Shaping a minibinder against RadC

The target was the DNA repair protein RadC from Pedobacter, possibly just one domain of it. The site was a largely helical surface where greasy side chains lay among lysines.

Target sequence: MVQNKLSRVAEIQVIYKPHYNTQNRPKITNASLAYKLFLAQWSMDKIEYLEEFKMMLLSRSNRVLGIVDISTDGISKTVADPKVIFGIALKAAASGIILCHNHPSGALEPGSDNIKVAEKLCWGAKILEIEIVDYLIISKNSFYSYSDEGLL

The starting design was a 94-residue minibinder: MSLRDRIVRRARSVAAYARNAPDPSPEEIEIIRWAFEVLIEILRELLSGDVVDDDFDASDLDDILSSPSEALRDRLAFVFEPLLDESDPFEEEQ

A model of the two together, with the target as the first chain:
């Protein structure tokens, strides 16, 4: 790579976009703070229309490294693709993650399929030594936290 | 610890988990496969030089890029033999 690297063009460099400098990284202490940080990254024009899936990357001290867009097309199997989620987390050297998607309707409780997907992701995370700190379902006005409800 | 070393360490951890899972269910086998596929994908990117360096120590990339292809294939074959197929550009060495 190092010598004549121009022939090795990085294709898509999906680097999480830190909104915080090193001195100002928020420490996640509760689901409500995580919700507020996620909501700030959501388009208010689309939150009641389009389902999106984002991931918050956390350091060992539970400070936010950044928030990454994972999917823009809904809660299908694309949202549940462990290769995308864990690939980004591993490359970023994240020790923990918080997963988040919105429900445009405003309904917050997970369906049985959402719960099964979360269980599979927790197994993969455990094997890969990444902590899933929480999983949030959000709307414009409120959120549901898997951790707060005992689902994690 | 370099990104490559972290990924190899995790691949060994996944392999140990798999060996210690007595009579795993189809779902557990699938999750183990996902874990290996994630690790393989990252190693493929590291070998191709597609990983962006601003989040990683440049010495990690230099180590990977300077590794002999043959030696790296031996390491990949040890970790990923069950997941490689004939169409994979990182085929097992003879």
């Amino acid at each position: 790579m190092v010598q004549n690297k121009l022939s090795r063009v990085a294709e898509i460099q999906v680097i999480y976009k830190p909104h915080y400098n090193t001195q100002n990284r928020p420490k996640i202490t509760n689901a409500s703070l995580a919700y507020k940080l996620f909501l700030a990254q959501w388009s208010m024009d689309k939150i009641e229309y389009l389902e999106e899936f984002k991931m918050m990357l956390l350091s060992r001290s539970n400070r936010v490294l950044g928030i990454v867009d994972i999917s823009t097309d809904g809660i299908s199997k694309t949202v549940a693709d462990p290769k995308v989620i864990f690939g980004i987390a591993l490359k970023a050297a994240a020790s923990g993650i918080i997963l988040c998607h919105n429900h445009p309707s405003g309904a917050l409780e997970p369906g049985s399929d959402n719960i099964k997907v979360a269980e599979k992701l927790c197994w993969g995370a455990k094997i890969l030594e990444i902590e899933i700190v929480d999983y949030l379902i959000i709307s414009k006005n409120s959120f549901y936290s898997y951790s707060d409800e005992g689902l994690l | 610890m370099s990104l490559r070393d972290r990924i190899v360490r995790r691949a060994r951890s996944v392999a140990a988990y798999a060996r210690n899972a007595p009579d795993p269910s189809p779902e557990e086998i699938e999750i183990i496969r996902w874990a290996f596929e994630v690790l393989i994908e990252i190693l493929r990117e590291l070998l191709s030089g597609d990983v962006v360096d601003d989040d990683f120590d440049a010495s990690d990339l230099d180590d990977i890029l300077s590794s002999p292809s043959e030696a790296l294939r031996d390491r990949l074959a040890f970790v990923f033999e069950p997941l490689l197929d004939e169409s994979d550009p990182f085929e097992e060495e003879q």

On the target, the site comprised P82, K83, F86, G87, L90, K91, K120, W123, G124, I127 and L128 in helices, and E129 in a loop. The binder faced it with its first two helices. A script chose the edits and applied them to the best design so far, which I will call the working design. Every structure and outcome here was computed, and none was measured in an experiment.

We began with I42V, in the binder's second helix, where isoleucine rested against target L90 and K91. The edit was predicted to impair binding, and it was dropped. No reliable bound arrangement emerged. Valine is only one carbon smaller, so the fit here may have depended on the full reach of isoleucine.

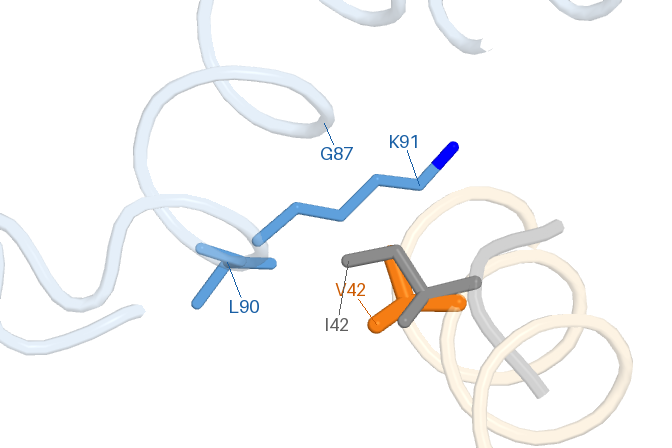
I42V beside target G87, L90 and K91, with the old side chain gray, the new one orange and target residues blue. Dashes in these pictures mark polar contacts in a single prediction; only those that persist from model to model count as bonds in the text.

The next variant combined R10K and W34M. Binder R10, in the first helix, lay against target L90 and hydrogen-bonded to the backbone of L128, while binder W34, in the second, touched target P82 and K120. Predicted affinity improved greatly, and this became the working design. The binder shifted on the site. Its K10 kept the backbone bond, leaned on target L128 and formed a salt bridge with E129, while its M34 settled against target P82, K83 and F86. A flexible methionine may have suited that patch better than a rigid ring, but neither edit could be credited alone.

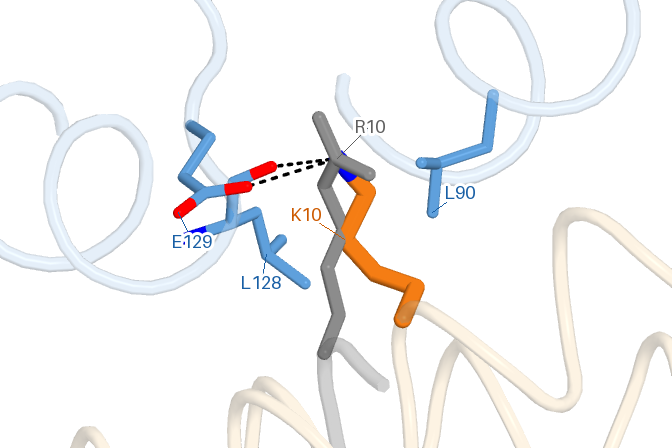
R10K with target L90, L128 and E129.

L46V shortened a second-helix leucine that touched target L6, outside the main site. Computed affinity was essentially maintained, and the edit was not kept. Valine found no lasting partner, which suggested that the leucine's contact had been worth little.

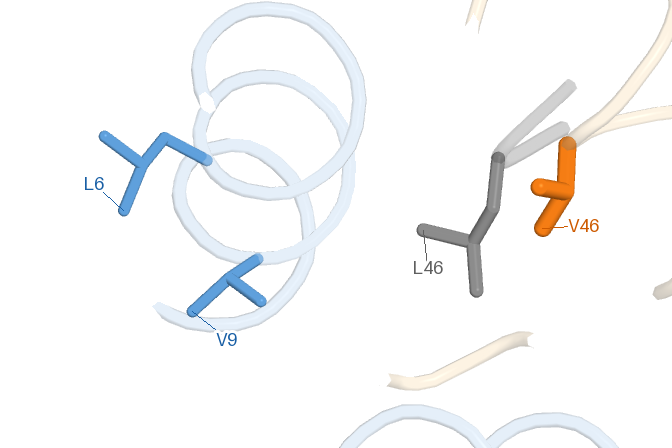
L46V near target L6 and V9.

I32Y put an aromatic ring on the second helix, where isoleucine only grazed target I127. In the model this seemed to hurt binding, and the working design stood. Tyrosine did pack against I127, so the contacts did not explain the decline. Gaining a contact was no guarantee of a better design.

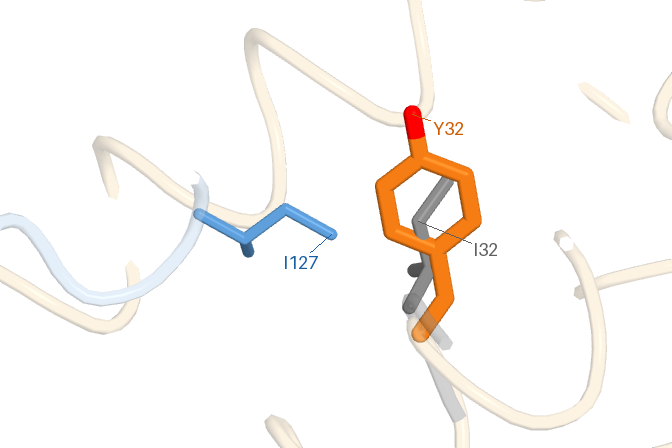
I32Y beside target I127.

Then came I42A with E45L. Binder I42 sat on target L90 and K91, and binder E45, a turn further along, formed a salt bridge with that same lysine. Predicted affinity fell far below that of the working design, and no convincing complex was found. Alanine removed most of a hydrophobic side chain and leucine removed a charge, so either or both could have been responsible.

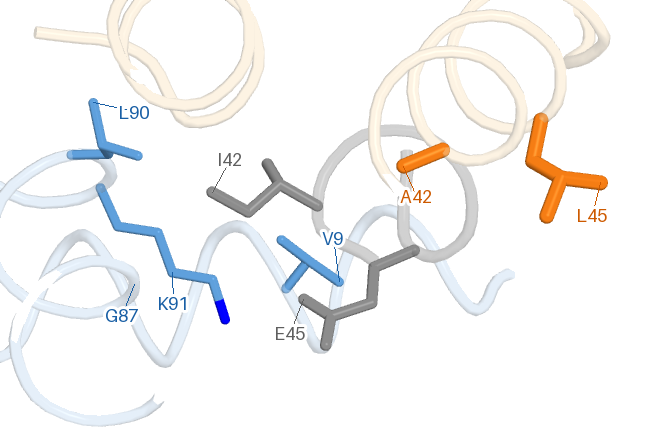
I42A and E45L laid onto the earlier pose, with target V9, G87, L90 and K91.

Another variant paired E27D with I42Y. Binder E27, early in the second helix, lay against target W123, and I42 again started on target L90 and K91. This variant was expected to bind much less tightly and was set aside. The binder moved, with D27 forming a salt bridge to target K120 and Y42 reaching target I12 as well as L90 and K91. Binder K10 traded its salt bridge with target E129 for a bond to that residue's backbone. The larger ring may have pushed the helix out of place, although the shortened acid could also have contributed.

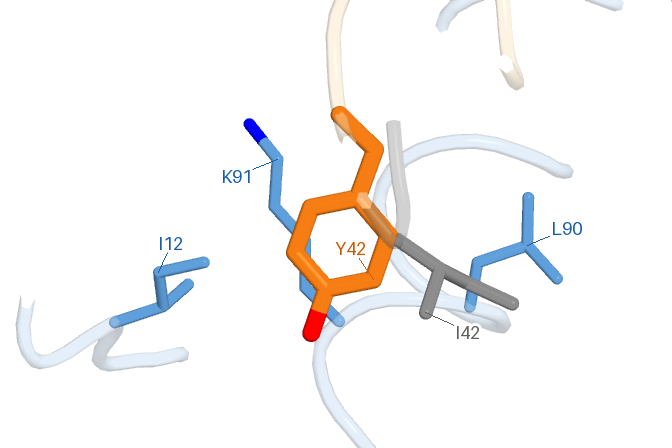
I42Y with target I12, L90 and K91, the old binder laid onto the new pose.

E28Q swapped an acid for its neutral amide at a second-helix position that touched target W123. The model gave impaired binding, so glutamate stayed. The pose changed, and glutamine held no consistent contact. Since the two side chains are nearly the same size, charge or hydrogen bonding may have helped seat this end of the helix.

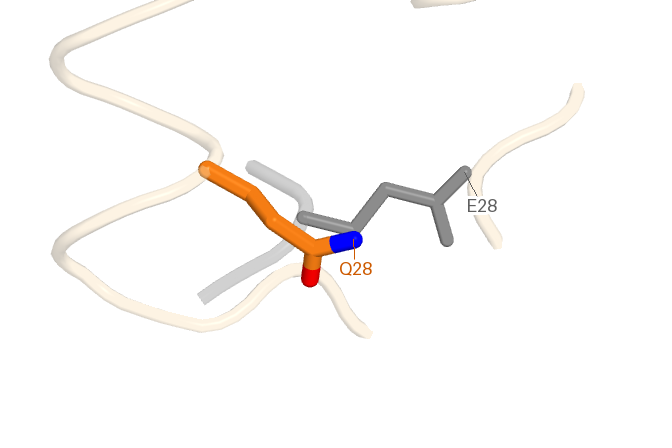
E28Q with the old binder laid onto the new pose and no target residue close enough to draw.

I32L and I42W came together, changing the binder's light touch on target I127 and its packing on target L90 and K91. Computed affinity declined steeply, and both edits were discarded. The binder had no dependable placement. Tryptophan may have been too bulky for a spot beside the helix backbone at target G87, though I32L was never tested separately.

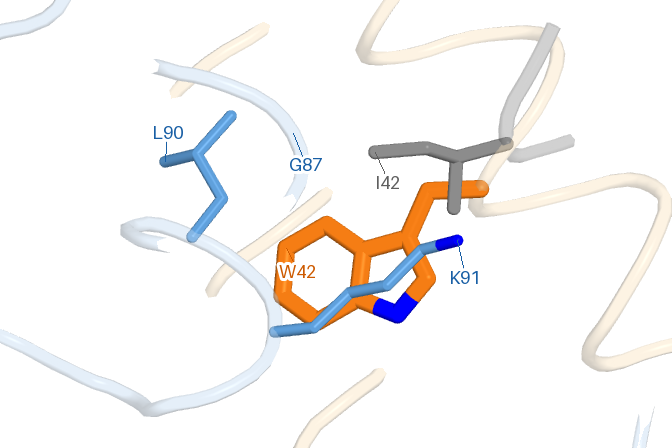
I42W with target G87, L90 and K91.

L39Y with E45D altered two second-helix residues, the leucine resting on target L128 and the glutamate paired with target K91. Predicted affinity decreased sharply relative to the working design, and the model could not place the binder with confidence. Tyrosine might have crowded the surface, or aspartate might have kept the charge while falling short of the lysine.

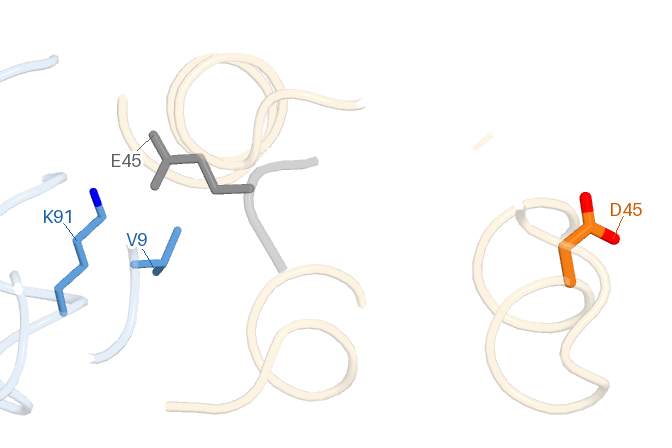
E45D laid onto the earlier pose, with target V9 and K91.

L39T changed only the leucine on target L128. It seemed not to matter much for predicted binding, and leucine was retained. Threonine just brushed target L90 and L128, the binder shifted, and its K10 again exchanged the salt bridge with target E129 for a backbone hydrogen bond. Apparently the interface could adjust to a smaller, more polar residue here.

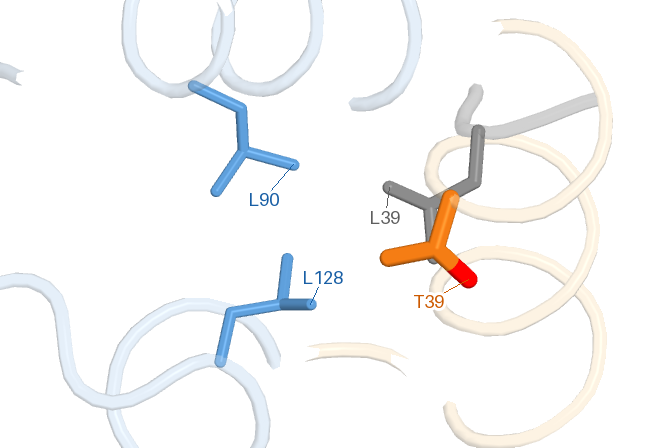
L39T near target L90 and L128.

E30R and L46M were tried together on the second helix, where E30 barely reached target K120 and L46 touched target L6. Modelled affinity roughly matched that of the working design, which stayed as it was. Neither new side chain engaged the target steadily. Even a charge reversal passed quietly, probably because both positions lay at the fringe.

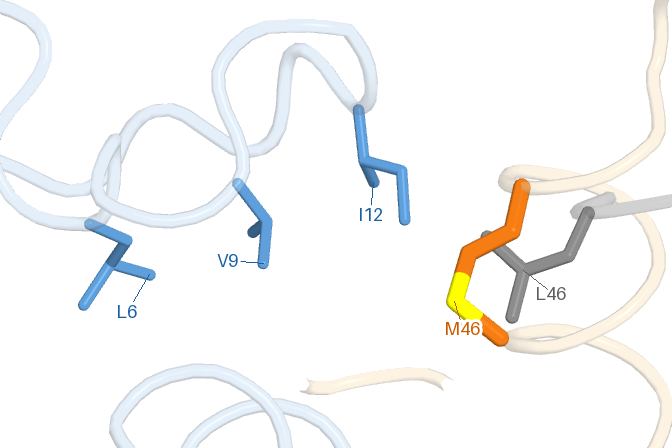
L46M near target L6, V9 and I12.

E28Y with L39A replaced the binder's glutamate on target W123 and its leucine on target L128. The variant was expected to bind far less tightly and was rejected. It yielded no trustworthy pose. Position 28 had already been sensitive and position 39 had accepted threonine, which cast suspicion on the tyrosine, but alanine might also have left too large a gap.

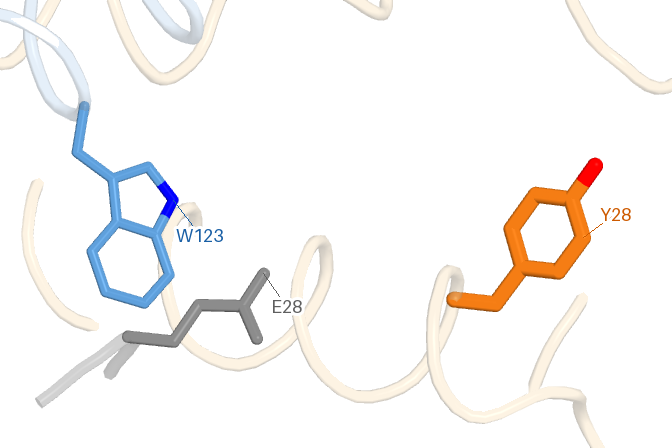
E28Y laid onto the earlier pose, with target W123.

L3T was combined with A35F. Binder L3, at the start of the first helix, skimmed target L90 and K91, and binder A35, in the middle of the second, packed against target L128. The prediction was severely impaired binding, so neither edit was kept. No credible complex formed. An alanine that already touches the target may leave little room for a ring, although L3T could have played a part.

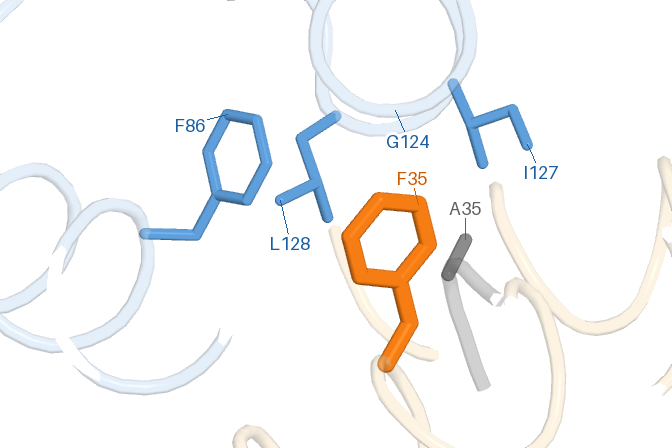
A35F with target F86, G124, I127 and L128.

V38A trimmed a second-helix valine that sat against target K83 and F86. Computed affinity dropped far below that of the working design, and the binder lost any well-defined position. With only one edit involved, the likely reading was that valine's two methyl groups filled an important space in the middle of the interface.

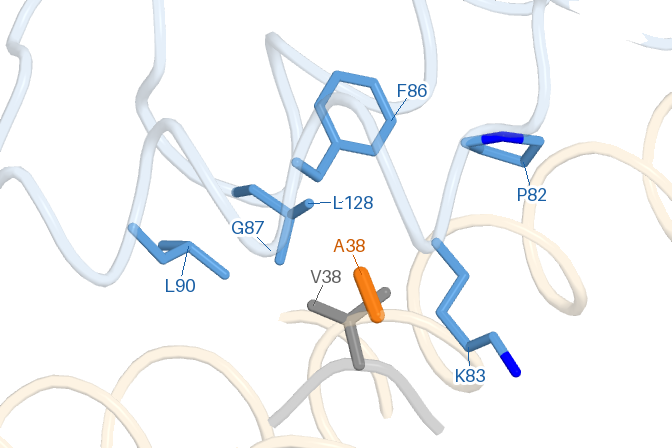
V38A with target P82, K83, F86, G87, L90 and L128.

L46Y returned to the binder leucine that touched target L6. Predicted affinity was about unchanged, and the edit was not carried forward. Like valine and methionine before it, tyrosine made no persistent contact, so this position appeared to contribute little.

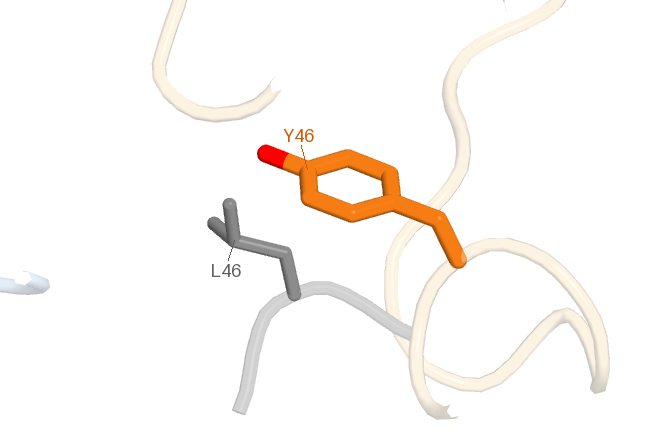
L46Y with the old binder laid onto the new pose and no target residue close enough to draw.

Y17F and E45V removed the hydroxyl from a first-helix tyrosine lying on target I127, and the acid that paired with target K91. The pair seemed to hurt modelled binding badly and was dropped. The bound arrangement was left uncertain. Losing the salt bridge was a plausible cause, since every variant that changed E45 had fared poorly, but each had carried another edit too.

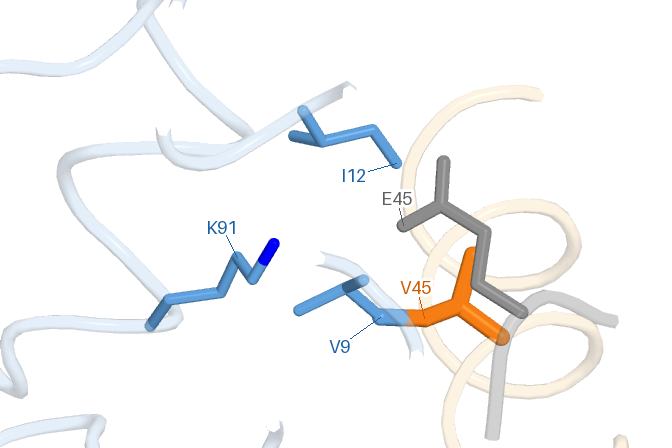
E45V with target V9, I12 and K91.

A35W, on its own, enlarged the binder alanine that packed on target L128. Predicted affinity decreased greatly, so alanine stayed. Again there was no reliable complex. This isolated what the phenylalanine variant had only suggested: the helix probably lay too close to the target, near G124 and L128, to admit a large ring.

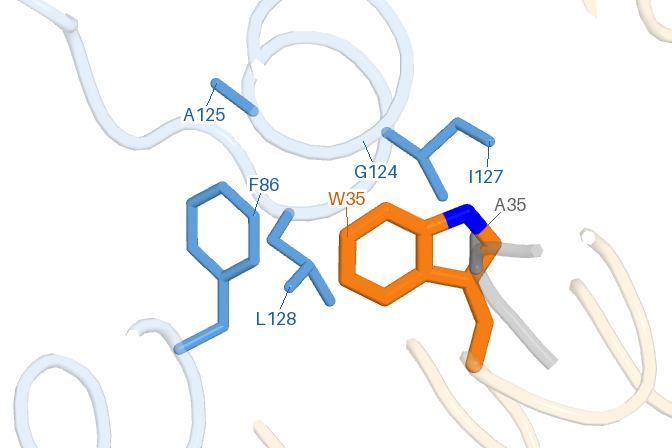
A35W with target F86, G124, A125, I127 and L128.

R6D reversed a charge on the binder's first helix, where arginine hydrogen-bonded to the backbone of target L90 and packed on A93. The variant was expected to bind more tightly, and it became the working design. Aspartate itself made no steady contact. The binder shifted, and its R9 gained a salt bridge with target E129, while its K10 lost both that bridge and the bond to the backbone of target L128. Removing a long, positive side chain near target K91 may have let the helix settle more favorably, though the contacts alone did not establish why.

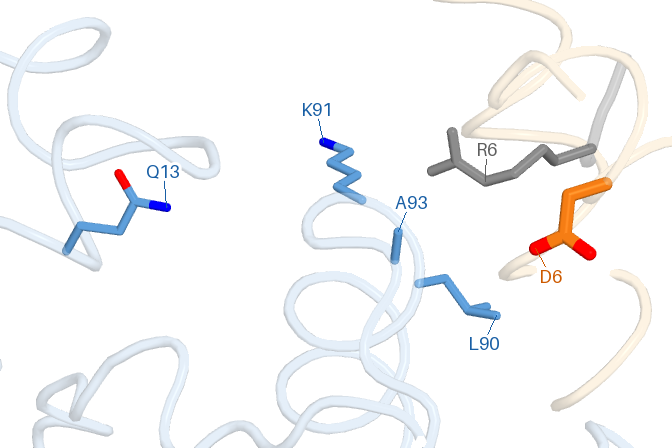
R6D near target Q13, L90, K91 and A93.

That design, carrying R6D, R10K and W34M, was the best overall. It was predicted to bind far better than the starting design, with a confidently modelled interface.

Final sequence: MSLRDDIVRKARSVAAYARNAPDPSPEEIEIIRMAFEVLIEILRELLSGDVVDDDFDASDLDDILSSPSEALRDRLAFVFEPLLDESDPFEEEQ

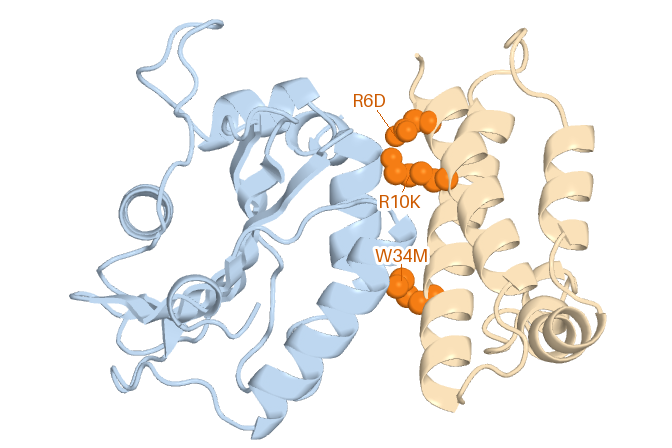
The whole final complex, with the target pale blue, the binder pale orange and the side chains that differ from the start as orange spheres.

So what did this target want? The predictions favored a closely fitted hydrophobic face on the binder's second helix. Single edits supported a small A35 against target L128, a valine at 38 against target K83 and F86, and an isoleucine at 42 against target L90 and K91. Binder M34 extended that face over target P82, K83 and F86, although its benefit was seen only together with K10, which ended up on target L90 and L128. Binder I7, V14, Y17 and I31 covered target L90, W123 and I127, but their individual worth was not tested.

Around that core, the predictions favored glutamate over glutamine at binder position 28, beside target W123, and aspartate over arginine at position 6. The best design also paired binder E37 with target K83, E45 with target K91 and R9 with target E129, though no variant isolated those salt bridges. Position 46 was permissive, and position 39 tolerated threonine. The changes to avoid, on these predictions, were large rings at 35, tyrosine at 32, shrinking 38 or 42 and, less certainly, putting a ring at 42 or replacing E45.